The target was LptA, a protein of the lipopolysaccharide export system.

Target sequence: MKKSIKQLKIGLSAALLLMLPGLAMSNTNAVTPTVRNQPITIDADHQEFSIQNNTITFTGNVVILQEGLKVTADKVVISNTQSQTDQKITAFGKPVRFQQSLEGNRSINGHSQQLDYDVRTATVTLTGKAELTQQDNQISSNKIIYKVNEQQIIAEGNSNNRVKTTIVPNQLN

Starting minibinder sequence: DREKYLIQQMGQTLFQMADQKRLIGQLRLAGEPDSEEGREARAELARMQARFDRLLEELKAEQ

All structures and binding outcomes described here were computed, and none was measured.

The first mutant, p.Gly11Ile, replaced a glycine in the binder's first helix that grazed target Ile42, Ile56, Phe58 and Ile78. With this substitution, predicted binding fell sharply, and the starting design remained the parent. Isoleucine packed against all four residues, but the binder shifted, suggesting that the original fit left too little room for its side chain.

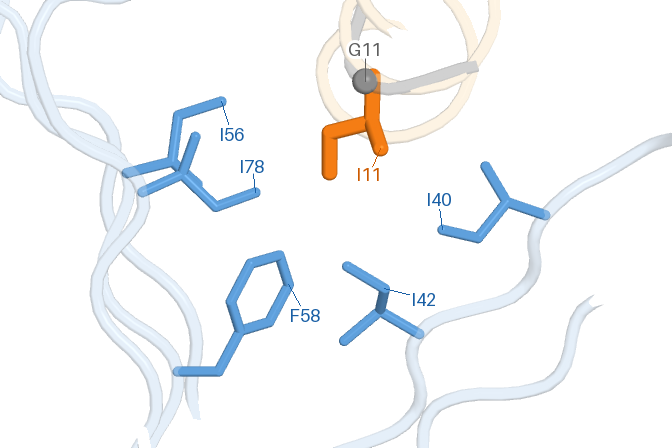
The p.Gly11Ile site with target Ile42, Ile56, Phe58 and Ile78, showing the old residue in gray, the new in orange and the target in blue. Throughout, dashed lines are the polar contacts of just the one model drawn; the description keeps to bonds found in a majority of the models.

In p.Leu27Tyr, a first-helix leucine with no stable target contact became tyrosine. Put simply, the binder was predicted to stick more tightly, and this mutant became the parent. Tyr27 hydrogen-bonded to target Thr34, while binder Gln16 and Asp19 gained bonds to target Asn37. The added hydroxyl probably helped secure this stretch of the target.

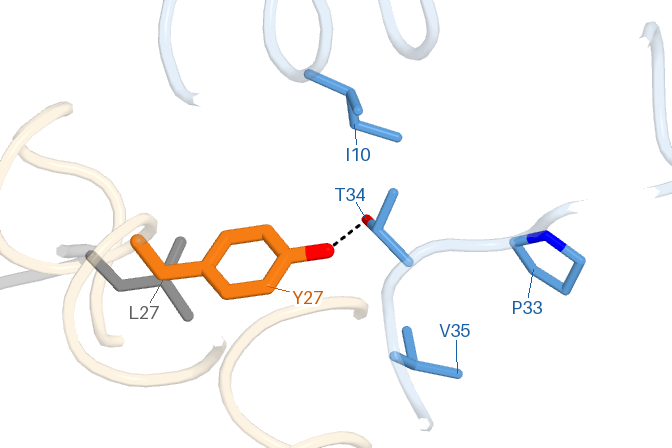
The p.Leu27Tyr site with target Pro33, Thr34 and Val35.

The substitution p.Asp19Gly removed a first-helix carboxylate that hydrogen-bonded to target Asn37 and Gln66. Once it was made, the modelled interaction was undermined. Glycine held no steady contact, and binder Gln16 and Gln20 also lost hydrogen bonds, so the aspartate appeared to support a polar network in this parent.

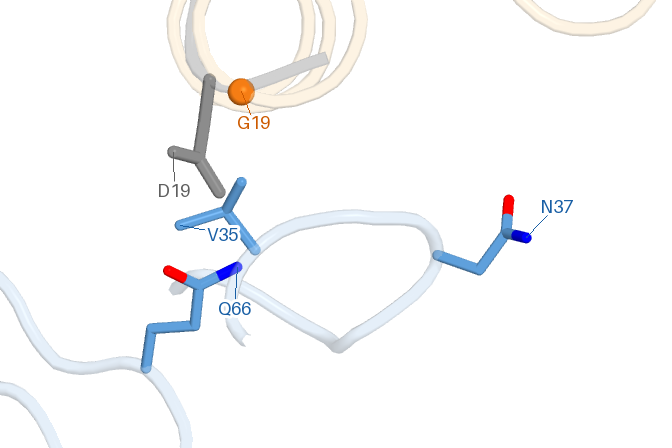
The p.Asp19Gly site with target Val35, Asn37 and Gln66.

The mutant p.Phe15Ile + p.Asp19Gly + p.Leu59Phe combined removal of that aspartate with two hydrophobic exchanges. First-helix Phe15 had lain against target Ile40, Ile42, Ile64 and Ile89, and second-helix Leu59 against target Phe49. So engineered, the binder was predicted to be a tighter partner, and all three substitutions passed into the new parent. Ile15 met target Ile40, Ile78 and Ile89, Gly19 brushed Asn37, and Phe59 reached Ile51 as well as Phe49. A better hydrophobic fit may have outweighed the lost aspartate, although this mutant alone could not apportion credit.

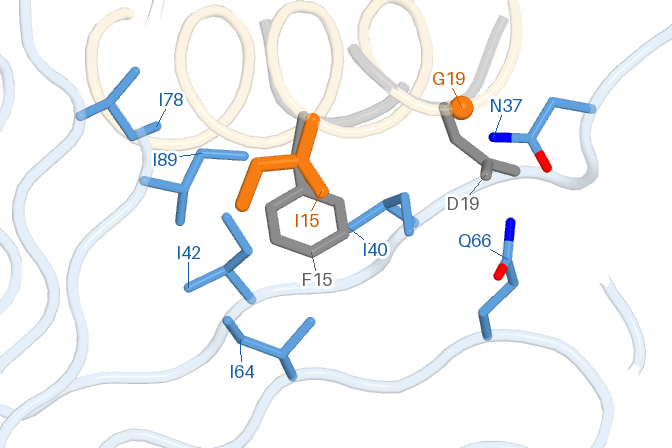
The p.Phe15Ile + p.Asp19Gly sites with target Asn37, Ile40, Ile64, Gln66, Ile78 and Ile89.

The reversion p.Ile15Phe exchanged only the isoleucine lying on target Ile40, Ile78 and Ile89. Relative to the parent, it was predicted to be highly detrimental to binding. Phenylalanine touched target Ile64 instead of Ile78, and binder Gln16 lost its backbone-mediated bonds to Asn37. In this background, the compact, branched isoleucine probably fitted the target's strands without displacing its polar neighbor.

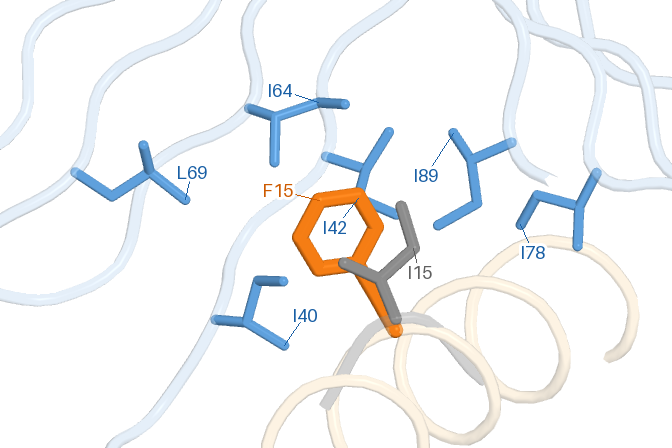
The p.Ile15Phe site with target Ile40, Ile64, Ile78 and Ile89.

In p.Ala18Gly, the first helix lost a methyl group that rested on target Val119. The change seemed to hurt predicted binding. Glycine scarcely reached the valine, so the cost plausibly came from lost packing, perhaps with reduced helix stability.

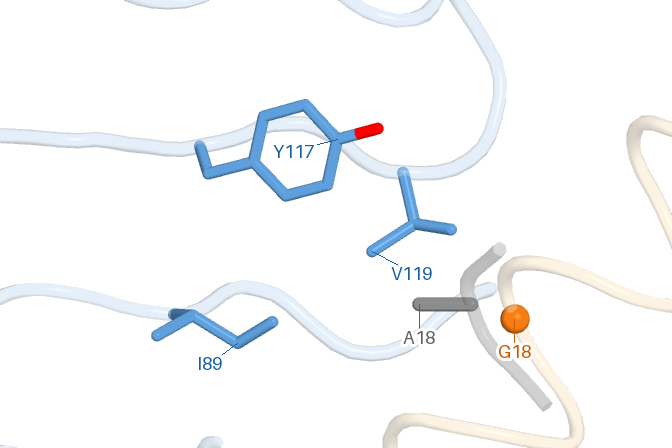
The p.Ala18Gly site with target Ile89, Tyr117 and Val119.

The mutant p.Ile15Met + p.Ala41Ile + p.Phe52Val altered the residue facing the target's isoleucine cluster and two in the second helix: Ala41, against target Val35, and Phe52, just within reach of Thr81 and Gln82. When these substitutions were made, computed binding went down. Met15 spread onto target Ile42 and Ile64, Ile41 moved to Arg36, and Val52 had no lasting contact. Broader contact at position 15 thus did not ensure a gain, though the cause of the loss was unresolved.

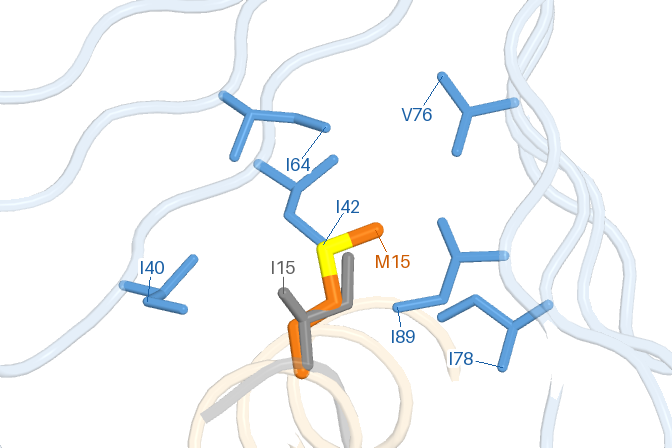
The p.Ile15Met site with target Ile40, Ile42, Ile64, Ile78 and Ile89.

The substitution p.Glu44Gln neutralized a second-helix glutamate that formed a salt bridge with target Arg36. In short, the binder was expected to stick much as before, and the parent was kept. Glutamine still lay against the arginine and hydrogen-bonded to it, suggesting that a neutral polar partner sufficed.

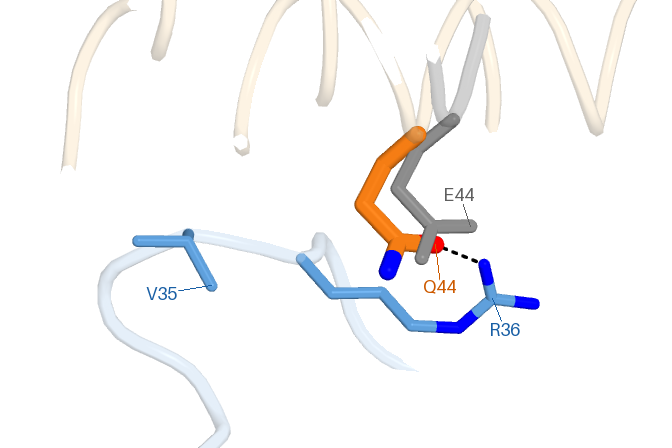
The p.Glu44Gln site with target Val35 and Arg36.

In p.Gly19Leu + p.Arg22Asn + p.Tyr27Ser, all substitutions fell in the first helix. Gly19 had skimmed target Asn37, Arg22 had packed against Ala122 and Val148 while bonding to Asn149, and Tyr27 had bonded to the Thr34 backbone. Once they were replaced, the predicted interaction was severely weakened. The binder shifted, Leu19 and Asn22 made only marginal contacts, and Ser27 made no steady one. Shortening two anchoring side chains together was a plausible cause, although the added leucine may have contributed.

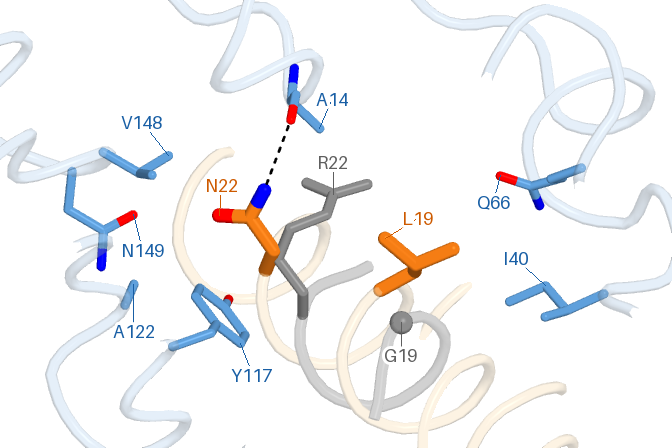
The p.Gly19Leu + p.Arg22Asn sites with target Gln66, Tyr117, Ala122, Val148 and Asn149.

The single substitution p.Arg22Asn isolated the change facing target Ala122, Val148 and Asn149. Engineered this way, the binder was modelled as a looser partner. Asparagine gave up those contacts and touched target Leu20 instead. It was probably too short to provide both the aliphatic packing and the hydrogen bonding of arginine.

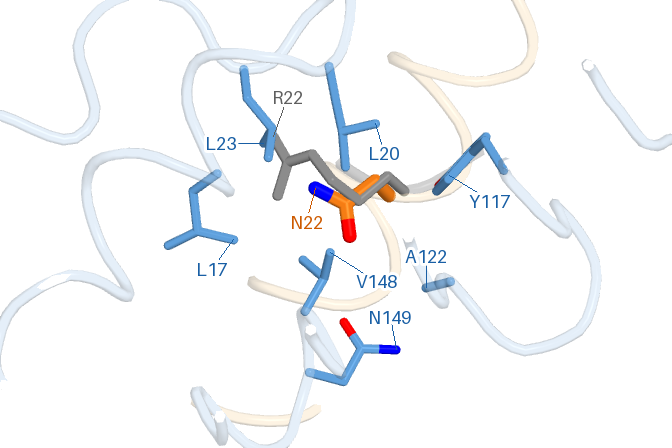
The p.Arg22Asn site with target Leu20, Ala122, Val148 and Asn149.

The mutant p.Gln26Asn shortened a first-helix glutamine in glancing contact with target Leu23 and Asn149. Compared with the parent, it was predicted to be detrimental to binding. Asn26 had no persistent contact, and binder Gln20 traded its bonds to the target backbone at Val35 and Asn37 for one to the Asn37 side chain. The effect may have been indirect, since the local contacts explained little.

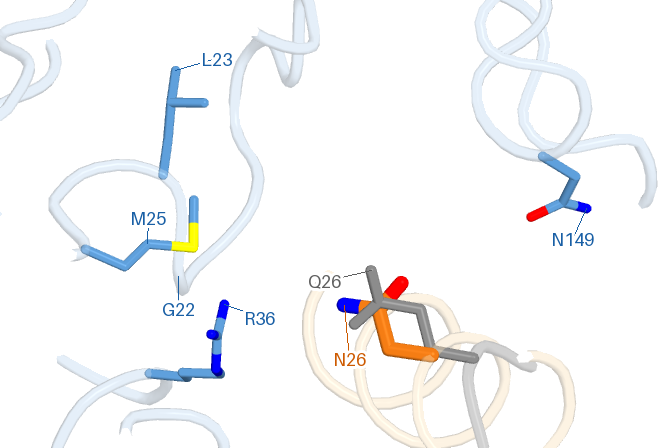
The p.Gln26Asn site with target Leu23, Arg36 and Asn149.

In p.Ile7Arg + p.Tyr27Phe + p.Phe52Met, the residues replaced were first-helix Ile7, lying along target Gln47, Glu48 and Phe49, Tyr27, bonded to Thr34, and Phe52, near Thr81 and Gln82. The combination seemed to hurt greatly in the predictions. Arg7 kept the packing and bonded to the target Gln47 backbone, but binder Lys4 lost its hold there. Phe27 rested on target Pro33 without the Thr34 bond, and Met52 only grazed Phe49. Either lost hydrogen bond could have mattered.

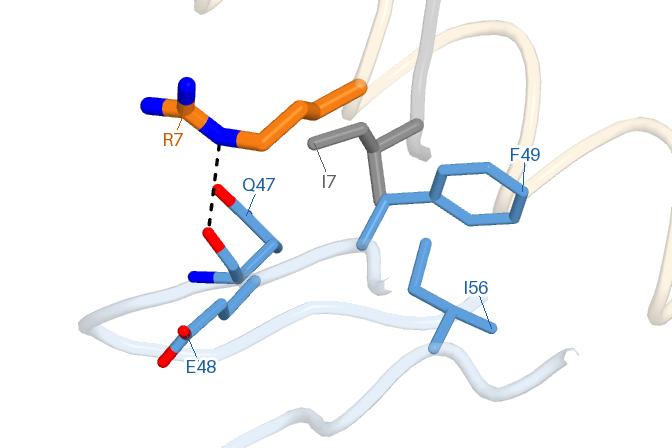
The p.Ile7Arg site with target Gln47, Glu48 and Phe49.

The substitution p.Glu37Lys reversed the charge of a second-helix residue touching target Val35. When it was made, predicted binding stayed about level, and the parent was retained. Lysine kept the same contact, which presumably depended on the side chain's carbon atoms more than on its charge.

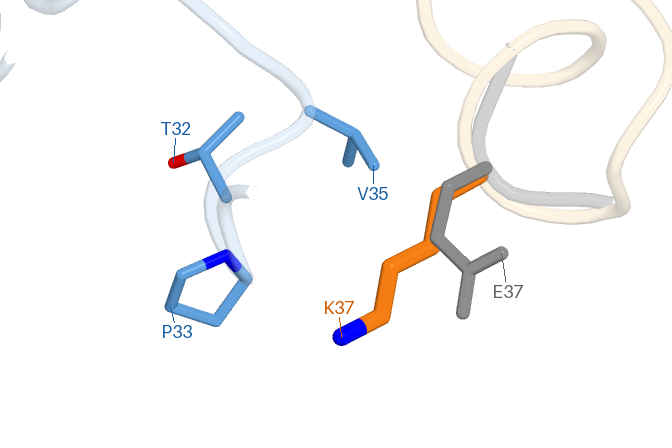
The p.Glu37Lys site with target Thr32, Pro33 and Val35.

The mutant p.Gln8Asn + p.Gln16Leu + p.Arg22Ile altered three polar residues of the first helix. Gln8 had bonded to the target Ile42 backbone, Gln16 had bonded to Asn37 and lain along Gln38 and Pro39, and Arg22 had engaged Ala122, Val148 and Asn149. Put plainly, the binder was predicted to stick far less tightly. Asn8 kept its bond and added one to target Gln47, but Leu16 moved to Ile40, Ile22 moved to Leu20 and Tyr117, and the binder was displaced. Lost hydrogen bonding at positions 16 and 22 was a likely contributor.

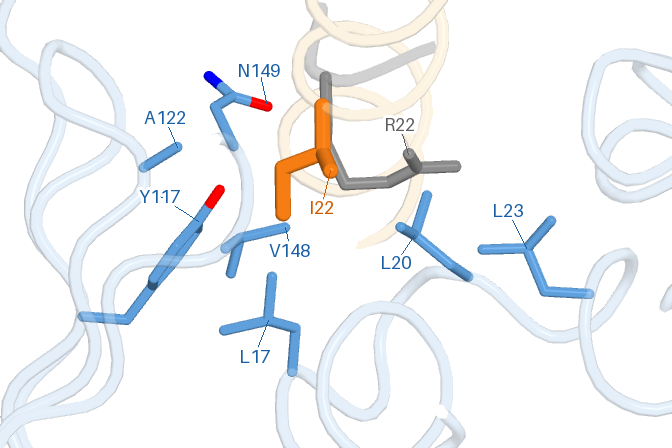
The p.Arg22Ile site with target Leu20, Tyr117, Ala122, Val148 and Asn149.

The substitution p.Gln12Ile replaced a first-helix glutamine that ran along target Ile40, Thr41 and Ile42 and hydrogen-bonded to the Ile42 backbone. Once it was introduced, the computed interaction was weakened. Isoleucine still touched Ile40 and Ile42, but the bond vanished and the binder moved. The amide had probably aligned the helix with this strand in a way a hydrocarbon could not.

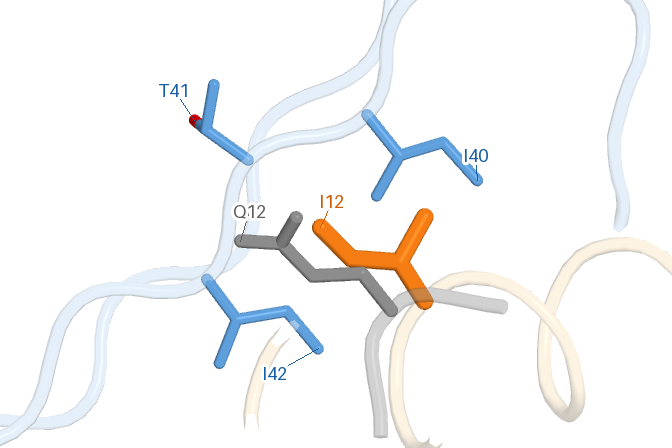
The p.Gln12Ile site with target Ile40, Thr41 and Ile42.

In p.Phe59Tyr, a hydroxyl was added to the second-helix ring resting on target Phe49 and Ile51. The target was predicted to find this binder an essentially unchanged partner, and the parent stood. Tyrosine preserved both contacts and bonded to the Phe49 backbone, a gain perhaps offset by the cost of removing water from the hydroxyl.

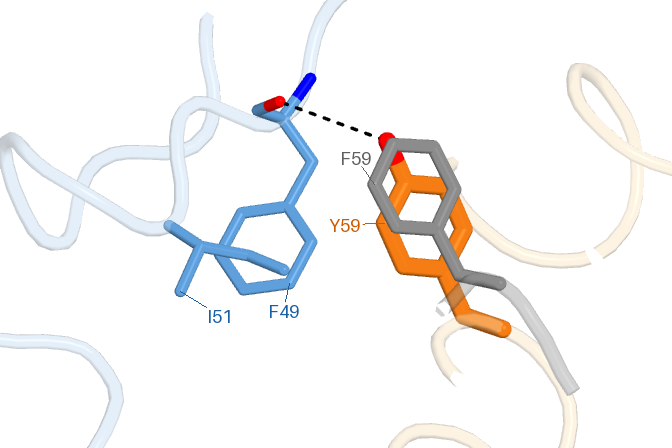
The p.Phe59Tyr site with target Phe49 and Ile51.

The mutant p.Ile7Val + p.Gln12Tyr + p.Leu56Tyr changed Ile7, on target Gln47 to Phe49, Gln12, bonded to Ile42, and second-helix Leu56, against Phe49 and Gln82. Relative to the parent, it was predicted to be strongly detrimental to binding. Val7 no longer reached target Glu48 and Tyr12 hardly met the strand, whereas Tyr56 kept its packing and bonded to Gln82. Losing the Gln12 bond probably contributed, as with isoleucine, but its share was not isolated.

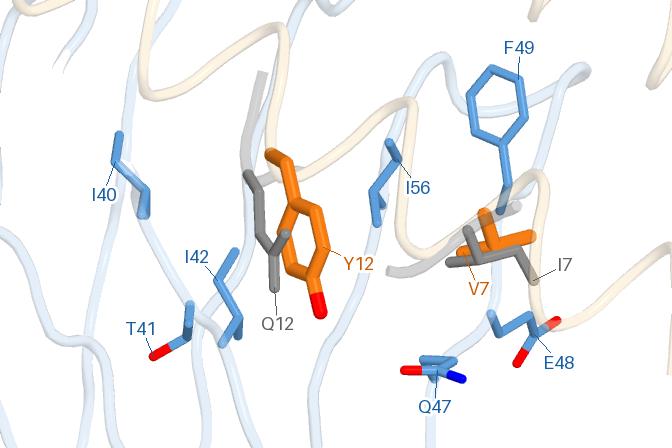
The p.Ile7Val + p.Gln12Tyr sites with target Ile40 to Ile42 and Gln47 to Phe49.

The best design overall carried p.Phe15Ile + p.Asp19Gly + p.Leu27Tyr + p.Leu59Phe. It was predicted to bind far better than the starting design, and its interface was modelled with confidence.

Final sequence: DREKYLIQQMGQTLIQMAGQKRLIGQYRLAGEPDSEEGREARAELARMQARFDRLLEEFKAEQ

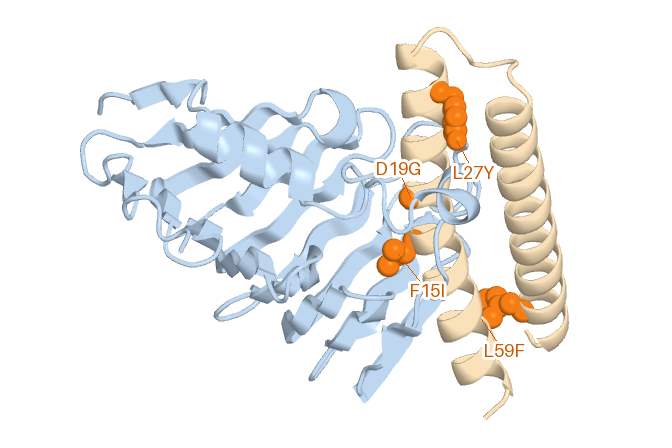
The final complex, with the target in pale blue, the binder in pale orange and side chains that differ from the start as orange spheres.

Taken together, the predictions favored a first helix that laid modestly sized residues against LptA's hydrophobic surface: glycine over isoleucine at binder position 11, isoleucine over phenylalanine at 15, and alanine over glycine at 18. Around this core they favored long side chains able to form hydrogen bonds, namely Gln12 for the target Ile42 backbone, Arg22 for Asn149 and its neighbors, and Tyr27 for Thr34. Glutamine was also preferred to asparagine at 26. Bonds from binder Gln16 to target Asn37 were lost in many poorer mutants, although position 16 was never changed alone. Gly19 was carried forward only in combination and was unfavorable by itself.

The second helix was more tolerant where it was changed singly, accepting phenylalanine or tyrosine at 59 against target Phe49 and Ile51, glutamate or glutamine at 44 beside Arg36, and either charge at 37. The predictions argued against crowding the hydrophobic core, and against shortening the polar anchors or replacing them with hydrocarbons, even where new contacts formed in exchange.